Sequence variants of a minibinder against a Limnospira tetratricopeptide repeat protein

The target is a tetratricopeptide repeat protein from an unclassified Limnospira, and the sequence used may be a single domain of it.

Target: LASSWGVLGDIQRNRGNWDEAERLYQQSLALRTELGDRSGMAESWGQLGDIQRLRGNWDEAERLFQQSLALSTELGDRAGMASSWGVLGDIQRNRGNWEEAERLYQQC

Starting binder, 78 residues: SDEMIERLFKLFKKIFKEDFEAEGVEIPEEELKRRFEKDFRKLFKELEKQPELSQSQRVDKVAEVMIKIFETIVEEKQ

The two are predicted to dock like this:
């Protein structure tokens, strides 16, 4: 259950404990990186990006989801790519960049 | 591999440093390393028998053992 750290992170995020959720996701990312779990790394970057999005840190959220998207693309993980495109579109929409948001949504 | 176990031990110390402090637990590094290496050599032997496991499942097993090591030490100090 290293989904243990991921699941605990999700629980803390849902409780509003975003600093603790971030810590747990960072621990999961570090372990996945050490063990070469690249699909898990993409997941962890998305989870960290989601925390930044909840905090309103749009630049950092975008950076993290772009990292997740880049790795999902390298791995051929179309579900991960679609998820990242959706969230990146949401970020651009919240910034008022509607043309870029539309382009990202169309890639889903 | 012994090299992978050493890297994982460094990561374990980093991950659980604040958790040990919060529990008020002090443990000599040599003893912590001995316990860690023993449990991880056992884990890696078990994982060698299960080549079908995905890398994500292997990560789950590693995290599980790290958490158990931490919890066991904290329980011993209670």
């Amino acid at each position: 259950l290293a989904s243990s750290w991921g699941v605990l992170g999700d629980i803390q995020r849902n409780r509003g404990n975003w600093d603790e959720a971030e810590r747990l996701y960072q621990q999961s990312l570090a372990l996945r990186t050490e063990l070469g779990d690249r699909s898990g790394m993409a997941e962890s970057w998305g989870q960290l990006g989601d925390i930044q999005r909840l905090r309103g840190n749009w630049d950092e959220a975008e950076r993290l989801f772009q990292q997740s998207l880049a790795l999902s693309t390298e791995l051929g993980d179309r579900a991960g790519m679609a998820s990242s495109w959706g969230v990146l579109g949401d970020i651009q929409r919240n910034r008022g960049n509607w043309e870029e948001a539309e382009r990202l949504y169309q890639q889903c | 591999s012994d090299e992978m176990i050493e890297r994982l031990f460094k990561l374990f110390k980093k991950i659980f440093k604040e958790d040990f402090e919060a529990e008020g637990v002090e443990i000599p590094e040599e003893e912590l390393k001995r316990r860690f290496e023993k449990d991880f050599r056992k884990l890696f032997k078990e994982l060698e028998k299960q080549p079908e496991l995905s890398q994500s499942q292997r990560v789950d097993k590693v995290a599980e053992v790290m958490i158990k090591i931490f919890e066991t030490i904290v329980e011993e100090k209670q």

All structures and all effects of sequence changes described here are computed predictions, not measurements.

The first variant carries R7K and L11Y, both in helix 1 of the binder. R7 lies against target E34 and forms a salt bridge with it, while L11 rests on target A30 and L31. The predicted consequence is impaired binding, so the starting binder remains the working design. K7 hydrogen bonds to the backbone of E34 but makes no salt bridge. Y11 keeps the leucine's contacts and adds hydrogen bonds to the backbone of target Q27 and L31, and binder S56 gains one to target D37. The lost charge pair or the burial of a large polar ring may outweigh these additions, but the two mutations cannot be separated.

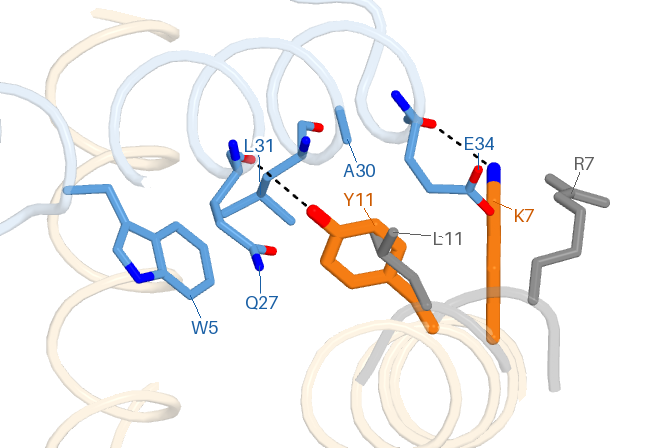
R7K and L11Y beside target Q27, A30, L31 and E34, with old side chains in gray, new ones in orange and target residues in blue. These views use one predicted model apiece and draw its polar contacts as dashes; a bond that most other predictions lack is treated as absent in the text.

E64D shortens an acidic side chain in binder helix 3 that only grazes target L1. In a word, the predicted effect is neutral, and the mutation is not kept. D64 makes fuller contact with L1, but this is the very end of the target chain, where a contact probably contributes little.

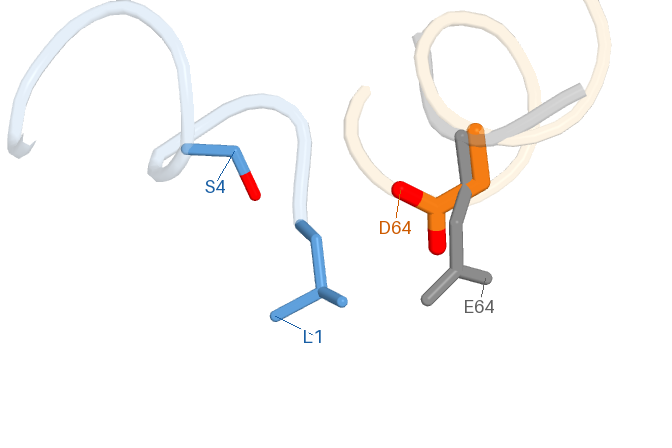
E64D with target L1 and S4.

D60E and E64S are evaluated together in helix 3, where binder D60 brushes target L1 and S3 and binder E64 brushes L1. The pair neither helps nor hurts predicted binding, and the working design is unchanged. E60 settles against S3 and S64 against L1, while binder M4 loses contact with target L35. This edge of the interface appears to tolerate polar side chains of different lengths.

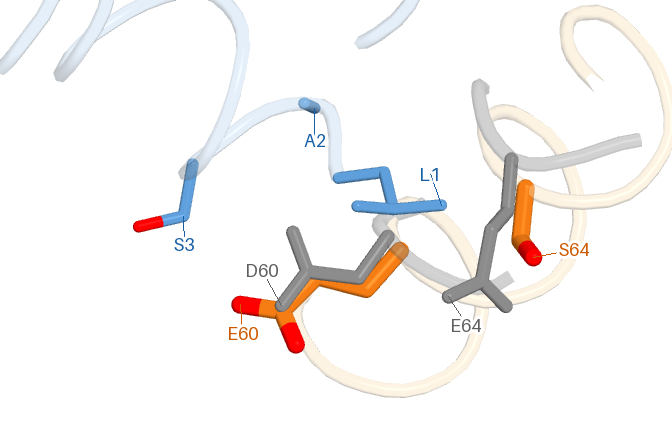
D60E and E64S with target L1, A2 and S3.

The binder is next changed by D19L and V62F. D19, in helix 1, forms a salt bridge with target R23, and V62, in helix 3, sits against target L31 and L35. A large impairment of binding is predicted, and both mutations are discarded. The variant yields no reliable bound structure, so its contacts cannot be described. Leucine cannot pair with the arginine's charge, and phenylalanine may be too bulky for the space beside the target leucines; either or both could be responsible.

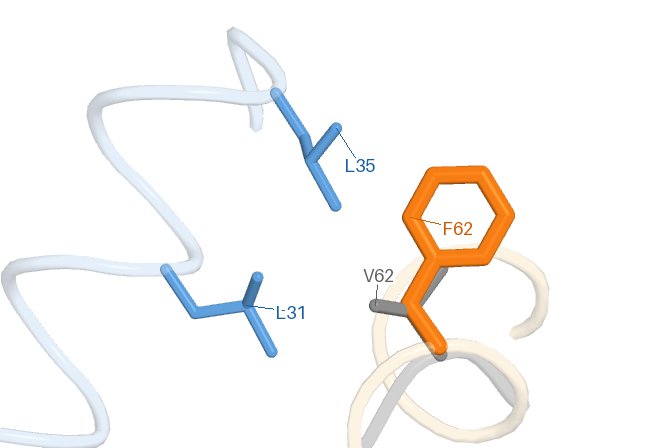
V62F with target L31 and L35.

M4Y places an aromatic ring near the start of helix 1, where the binder's methionine touches target L35. Predicted binding is worse, and M4 is retained. Y4 still reaches L35, but binder R7 no longer lies against target E34. The rigid ring may disturb the neighboring helical turn in a way that flexible methionine does not.

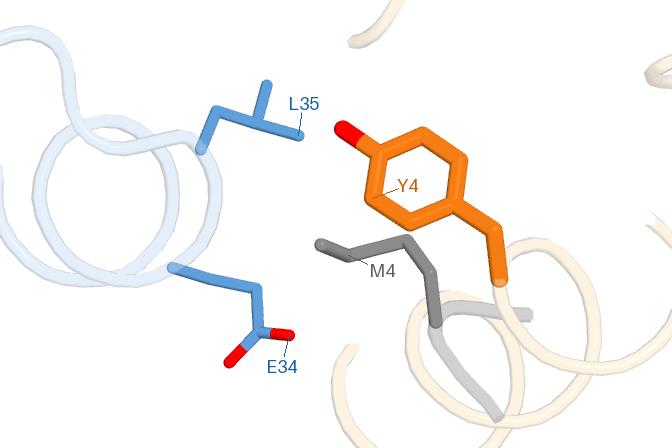
M4Y with target E34 and L35.

Binding is then evaluated for A63F, which enlarges a helix 3 alanine that contacts target W5. The mutation hurts predicted binding and is set aside. F63 touches target S28 and L31 as well as W5, so the extent of contact does not explain the result. One possibility is that a rigid, nonpolar ring fits poorly here and covers the S28 hydroxyl without offering it a partner.

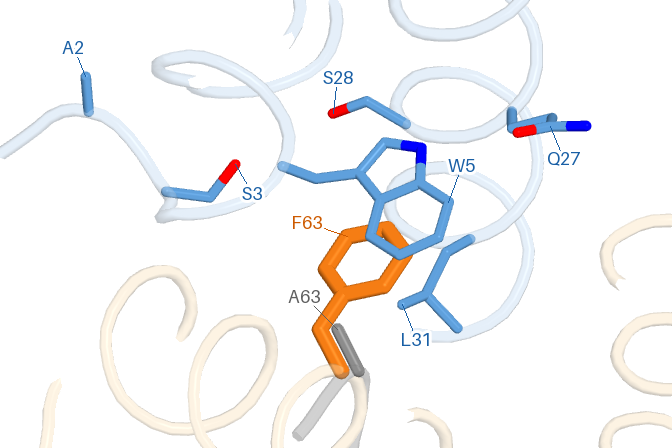
A63F with target W5, Q27, S28 and L31.

Q55L replaces a helix 3 glutamine that hydrogen bonds to the backbone of target L35 and lies against D37, in the loop that follows. The predicted result is enhanced binding, and this variant becomes the working design. L55 gives up the hydrogen bond but stays against D37. Elsewhere, binder S56 gains a hydrogen bond to D37, binder L11 reaches target E34, and binder R7 trades its packing on E34 for a hydrogen bond to that residue's backbone. Leucine favors helical structure and may seat this end of helix 3 better against the loop.

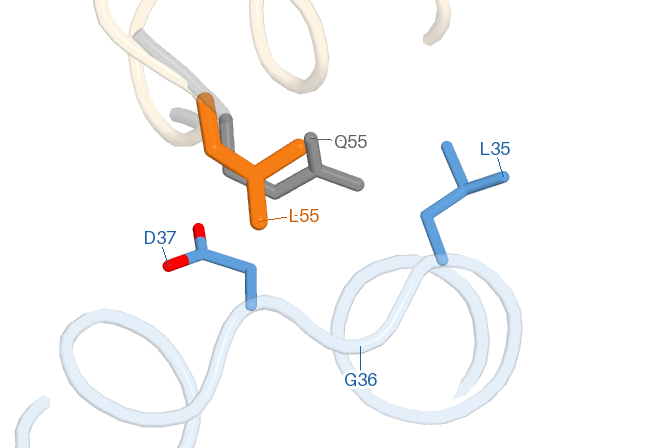
Q55L with target L35, G36 and D37.

L8F enlarges a binder leucine in helix 1 that rests on target L35. The prediction is much worse, and the leucine stays. F8 still touches L35, but binder M4 and V62 both lose that residue, and binder M66 loses target W5. New contacts from binder I15 to target L31 and from binder D19 to target Q27 do not compensate. The ring probably crowds a closely fitted site and shifts both binder helices.

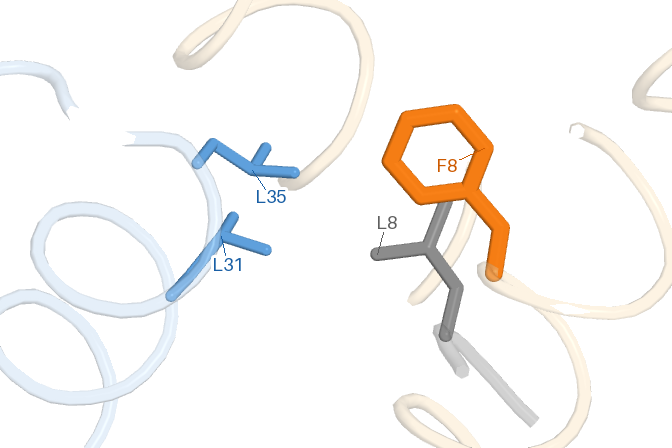
L8F with target L31 and L35.

D19Y and I67Y are evaluated as a pair. Binder D19 is the salt bridge partner of target R23, and binder I67, in helix 3, contacts target S4 and W5. The pair weakens predicted binding and is not carried forward. Y19 lies along R23 and hydrogen bonds to it and to target Q27, but lacks the negative charge, while Y67 keeps only W5. The contacts gained with Q55L by binder R7, L11 and S56 also disappear. The lost charge pair and the added bulk are both plausible causes.

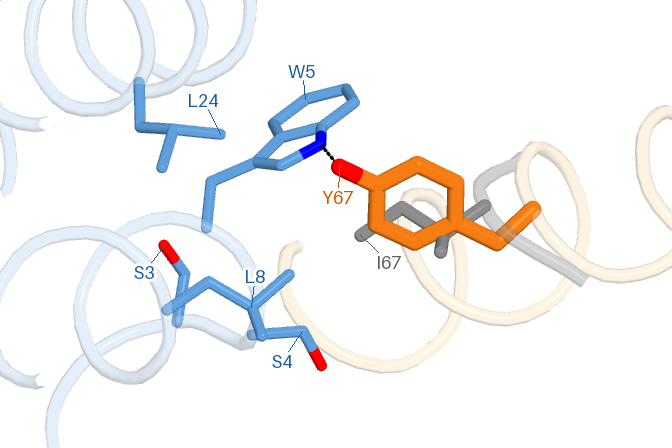
I67Y with target S3, S4, W5, L8 and L24.

E64Q removes the charge from a binder residue that, in the working design, lies against target A2 and S3. No net effect on binding is predicted, and E64 remains. Q64 keeps only the A2 contact. Together with the aspartate and serine variants, this suggests that neither charge nor length matters much at position 64.

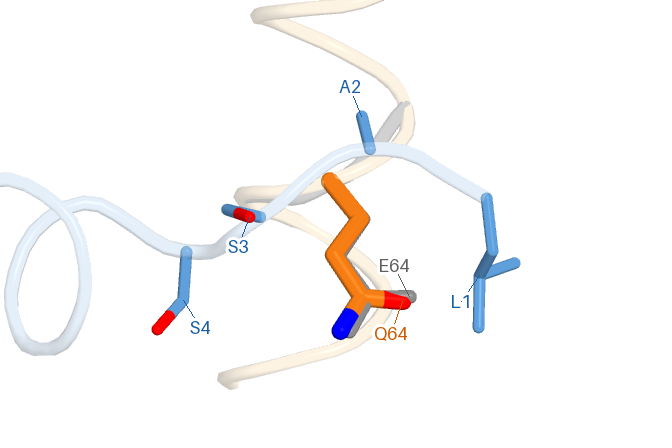
E64Q with target L1, A2, S3 and S4.

The next variant combines D60E and A63Q in helix 3, where binder D60 now touches target S4 and binder A63 touches target W5. Predicted binding is better, and both mutations enter the working design. E60 adds a hydrogen bond to S4. Q63 extends across target S4, W5, S28 and L31, hydrogen bonding to the W5 backbone and to S28, although binder V62 loses target L35 and binder M66 loses W5. Glutamine reaches much the same surface as phenylalanine did, but its flexibility and amide group probably suit these polar atoms better. The earlier neutral variant containing D60E points toward A63Q as the main contributor, though A63Q is not tested alone.

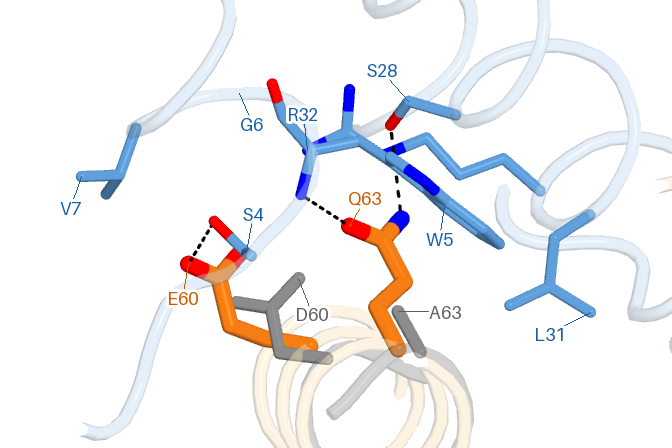
A63Q and D60E with target S4, W5, S28, L31 and R32.

L11I is evaluated with the reversion E60D. Binder L11 contacts target L31 and E34, and binder E60 hydrogen bonds to target S4. The combination neither helps nor hurts predicted binding and is not adopted. I11 keeps only E34, and binder M66 replaces V62 against target L31. D60 still touches S4 but exchanges the hydrogen bond for a salt bridge with target R32. These exchanges may roughly cancel, suggesting that either acidic residue can serve at position 60.

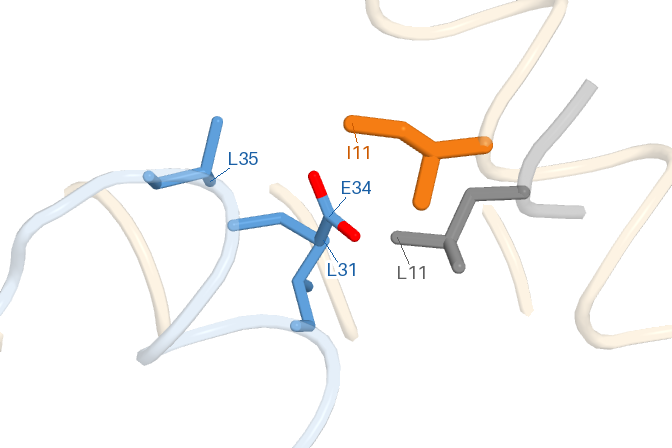
L11I with target L31, E34 and L35.

L55E introduces a negative charge where the binder's leucine lies against target D37. The predicted consequence is impairment, so L55 is kept. E55 remains against D37, and binder T-shaped contacts aside, S56 gains a hydrogen bond to the backbone of target G40. Repulsion between the neighboring carboxylates is the likely cost, consistent with leucine also faring better than polar glutamine here.

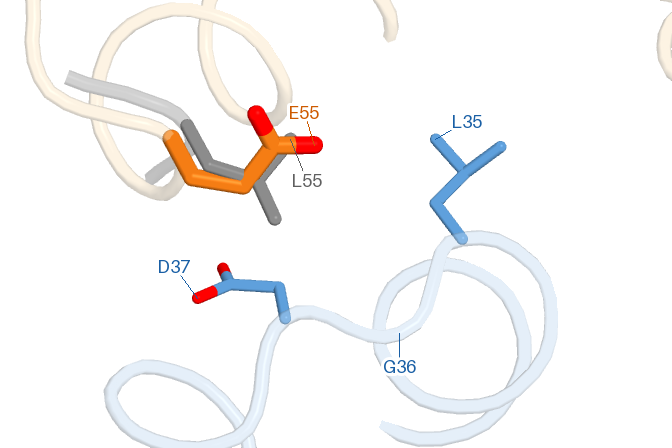
L55E with target L35, G36 and D37.

I15F, D19E and L55M are introduced together. Binder I15, in helix 1, contacts target W5 and Q27, D19 pairs with target R23, and L55 rests on target D37. Overall the prediction is worse, and none is retained. F15 adds target A30, E19 preserves the salt bridge, and M55 adds target L35, while binder R7 and V62 regain contact with target E34 and L35, respectively. However, binder E60 and Q63 both lose target S4. The larger or longer side chains may tilt helix 3 away from that residue, but no single mutation can be blamed.

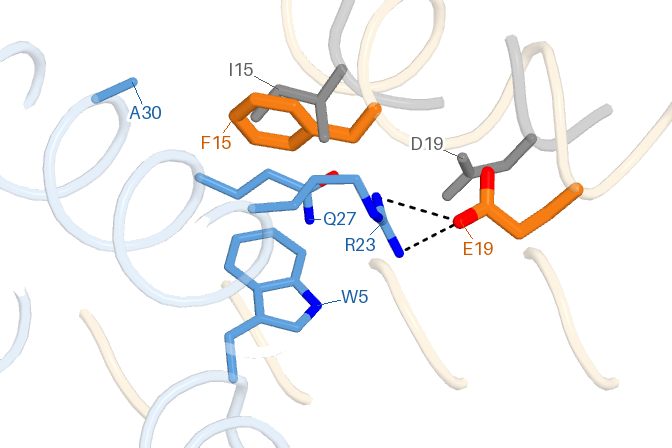
I15F and D19E with target W5, R23, Q27 and A30.

Binding is next evaluated for L11I, S56T and V62M. Binder L11 touches target L31 and E34, S56 in helix 3 hydrogen bonds to target D37, and V62 touches L31. The combination helps predicted binding and becomes the working design. T56 keeps the bond to D37 and adds one to the backbone of target G40. I11 contacts only E34, and M62 merely skims target L31 and L35. Binder I15 spreads onto target A30 and L31, and binder D19 gains a hydrogen bond to target Q27, while binder V59 loses target R32 and Q63 loses L31. Firmer anchoring by threonine and a closer fit of helix 1 may both contribute, although the mutations are not isolated.

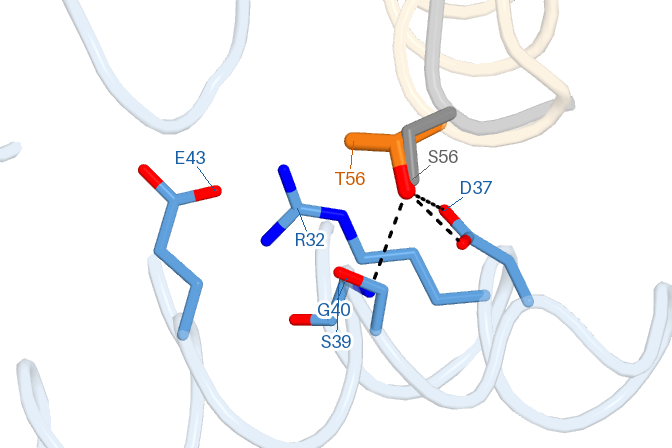
S56T with target R32, D37, S39, G40 and E43.

L8Q puts a polar amide in place of the binder leucine that rests on target L35. A large impairment of binding is predicted, and the mutation is rejected. Q8 makes only marginal contact with L35, binder R7 loses its hydrogen bond to the backbone of target E34, and binder I15 loses target A30. Given the similarly poor result for phenylalanine, this site appears to need both the nonpolar character and the shape of leucine.

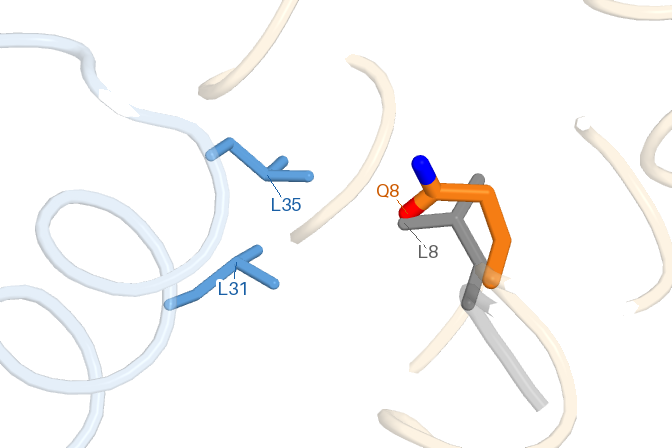
L8Q with target L31 and L35.

The best design overall carries L11I, Q55L, S56T, D60E, V62M and A63Q. It is predicted to bind far better than the starting binder, and its interface is modelled with confidence.

Final binder: SDEMIERLFKIFKKIFKEDFEAEGVEIPEEELKRRFEKDFRKLFKELEKQPELSLTQRVEKMQEVMIKIFETIVEEKQ

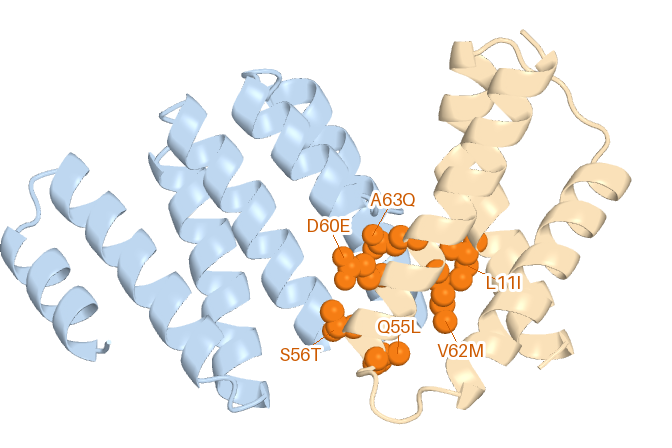
The final complex, with the target in pale blue, the binder in pale orange and side chains that differ from the start as orange spheres.

The predictions favor a binder that covers target W5, L31 and L35 with closely fitted nonpolar side chains from helices 1 and 3. Binder L8 and V59 meet L35, binder I15, V59 and M66 meet L31, and binder I15, F16 and I67 meet W5. Leucine at position 8 is the clearest preference. Around this core, the favored design has glutamine at 63 to hydrogen bond with target S28 and the W5 backbone, aspartate at 19 for target R23 and Q27, and arginine at 7 and isoleucine at 11 against target E34. At the target's D37 loop, the predictions favor leucine at 55 and a small hydroxyl side chain at 56, threonine in the best design. Position 60 accepts either acidic residue, and position 64 tolerates several polar ones.

The predictions disfavor a polar residue at binder position 8, a negative charge at 55, and added aromatic bulk. Aromatic replacements fare worse alone at 4, 8 and 63, and in combination with other mutations at 11, 15, 19, 62 and 67, where their individual effects remain uncertain.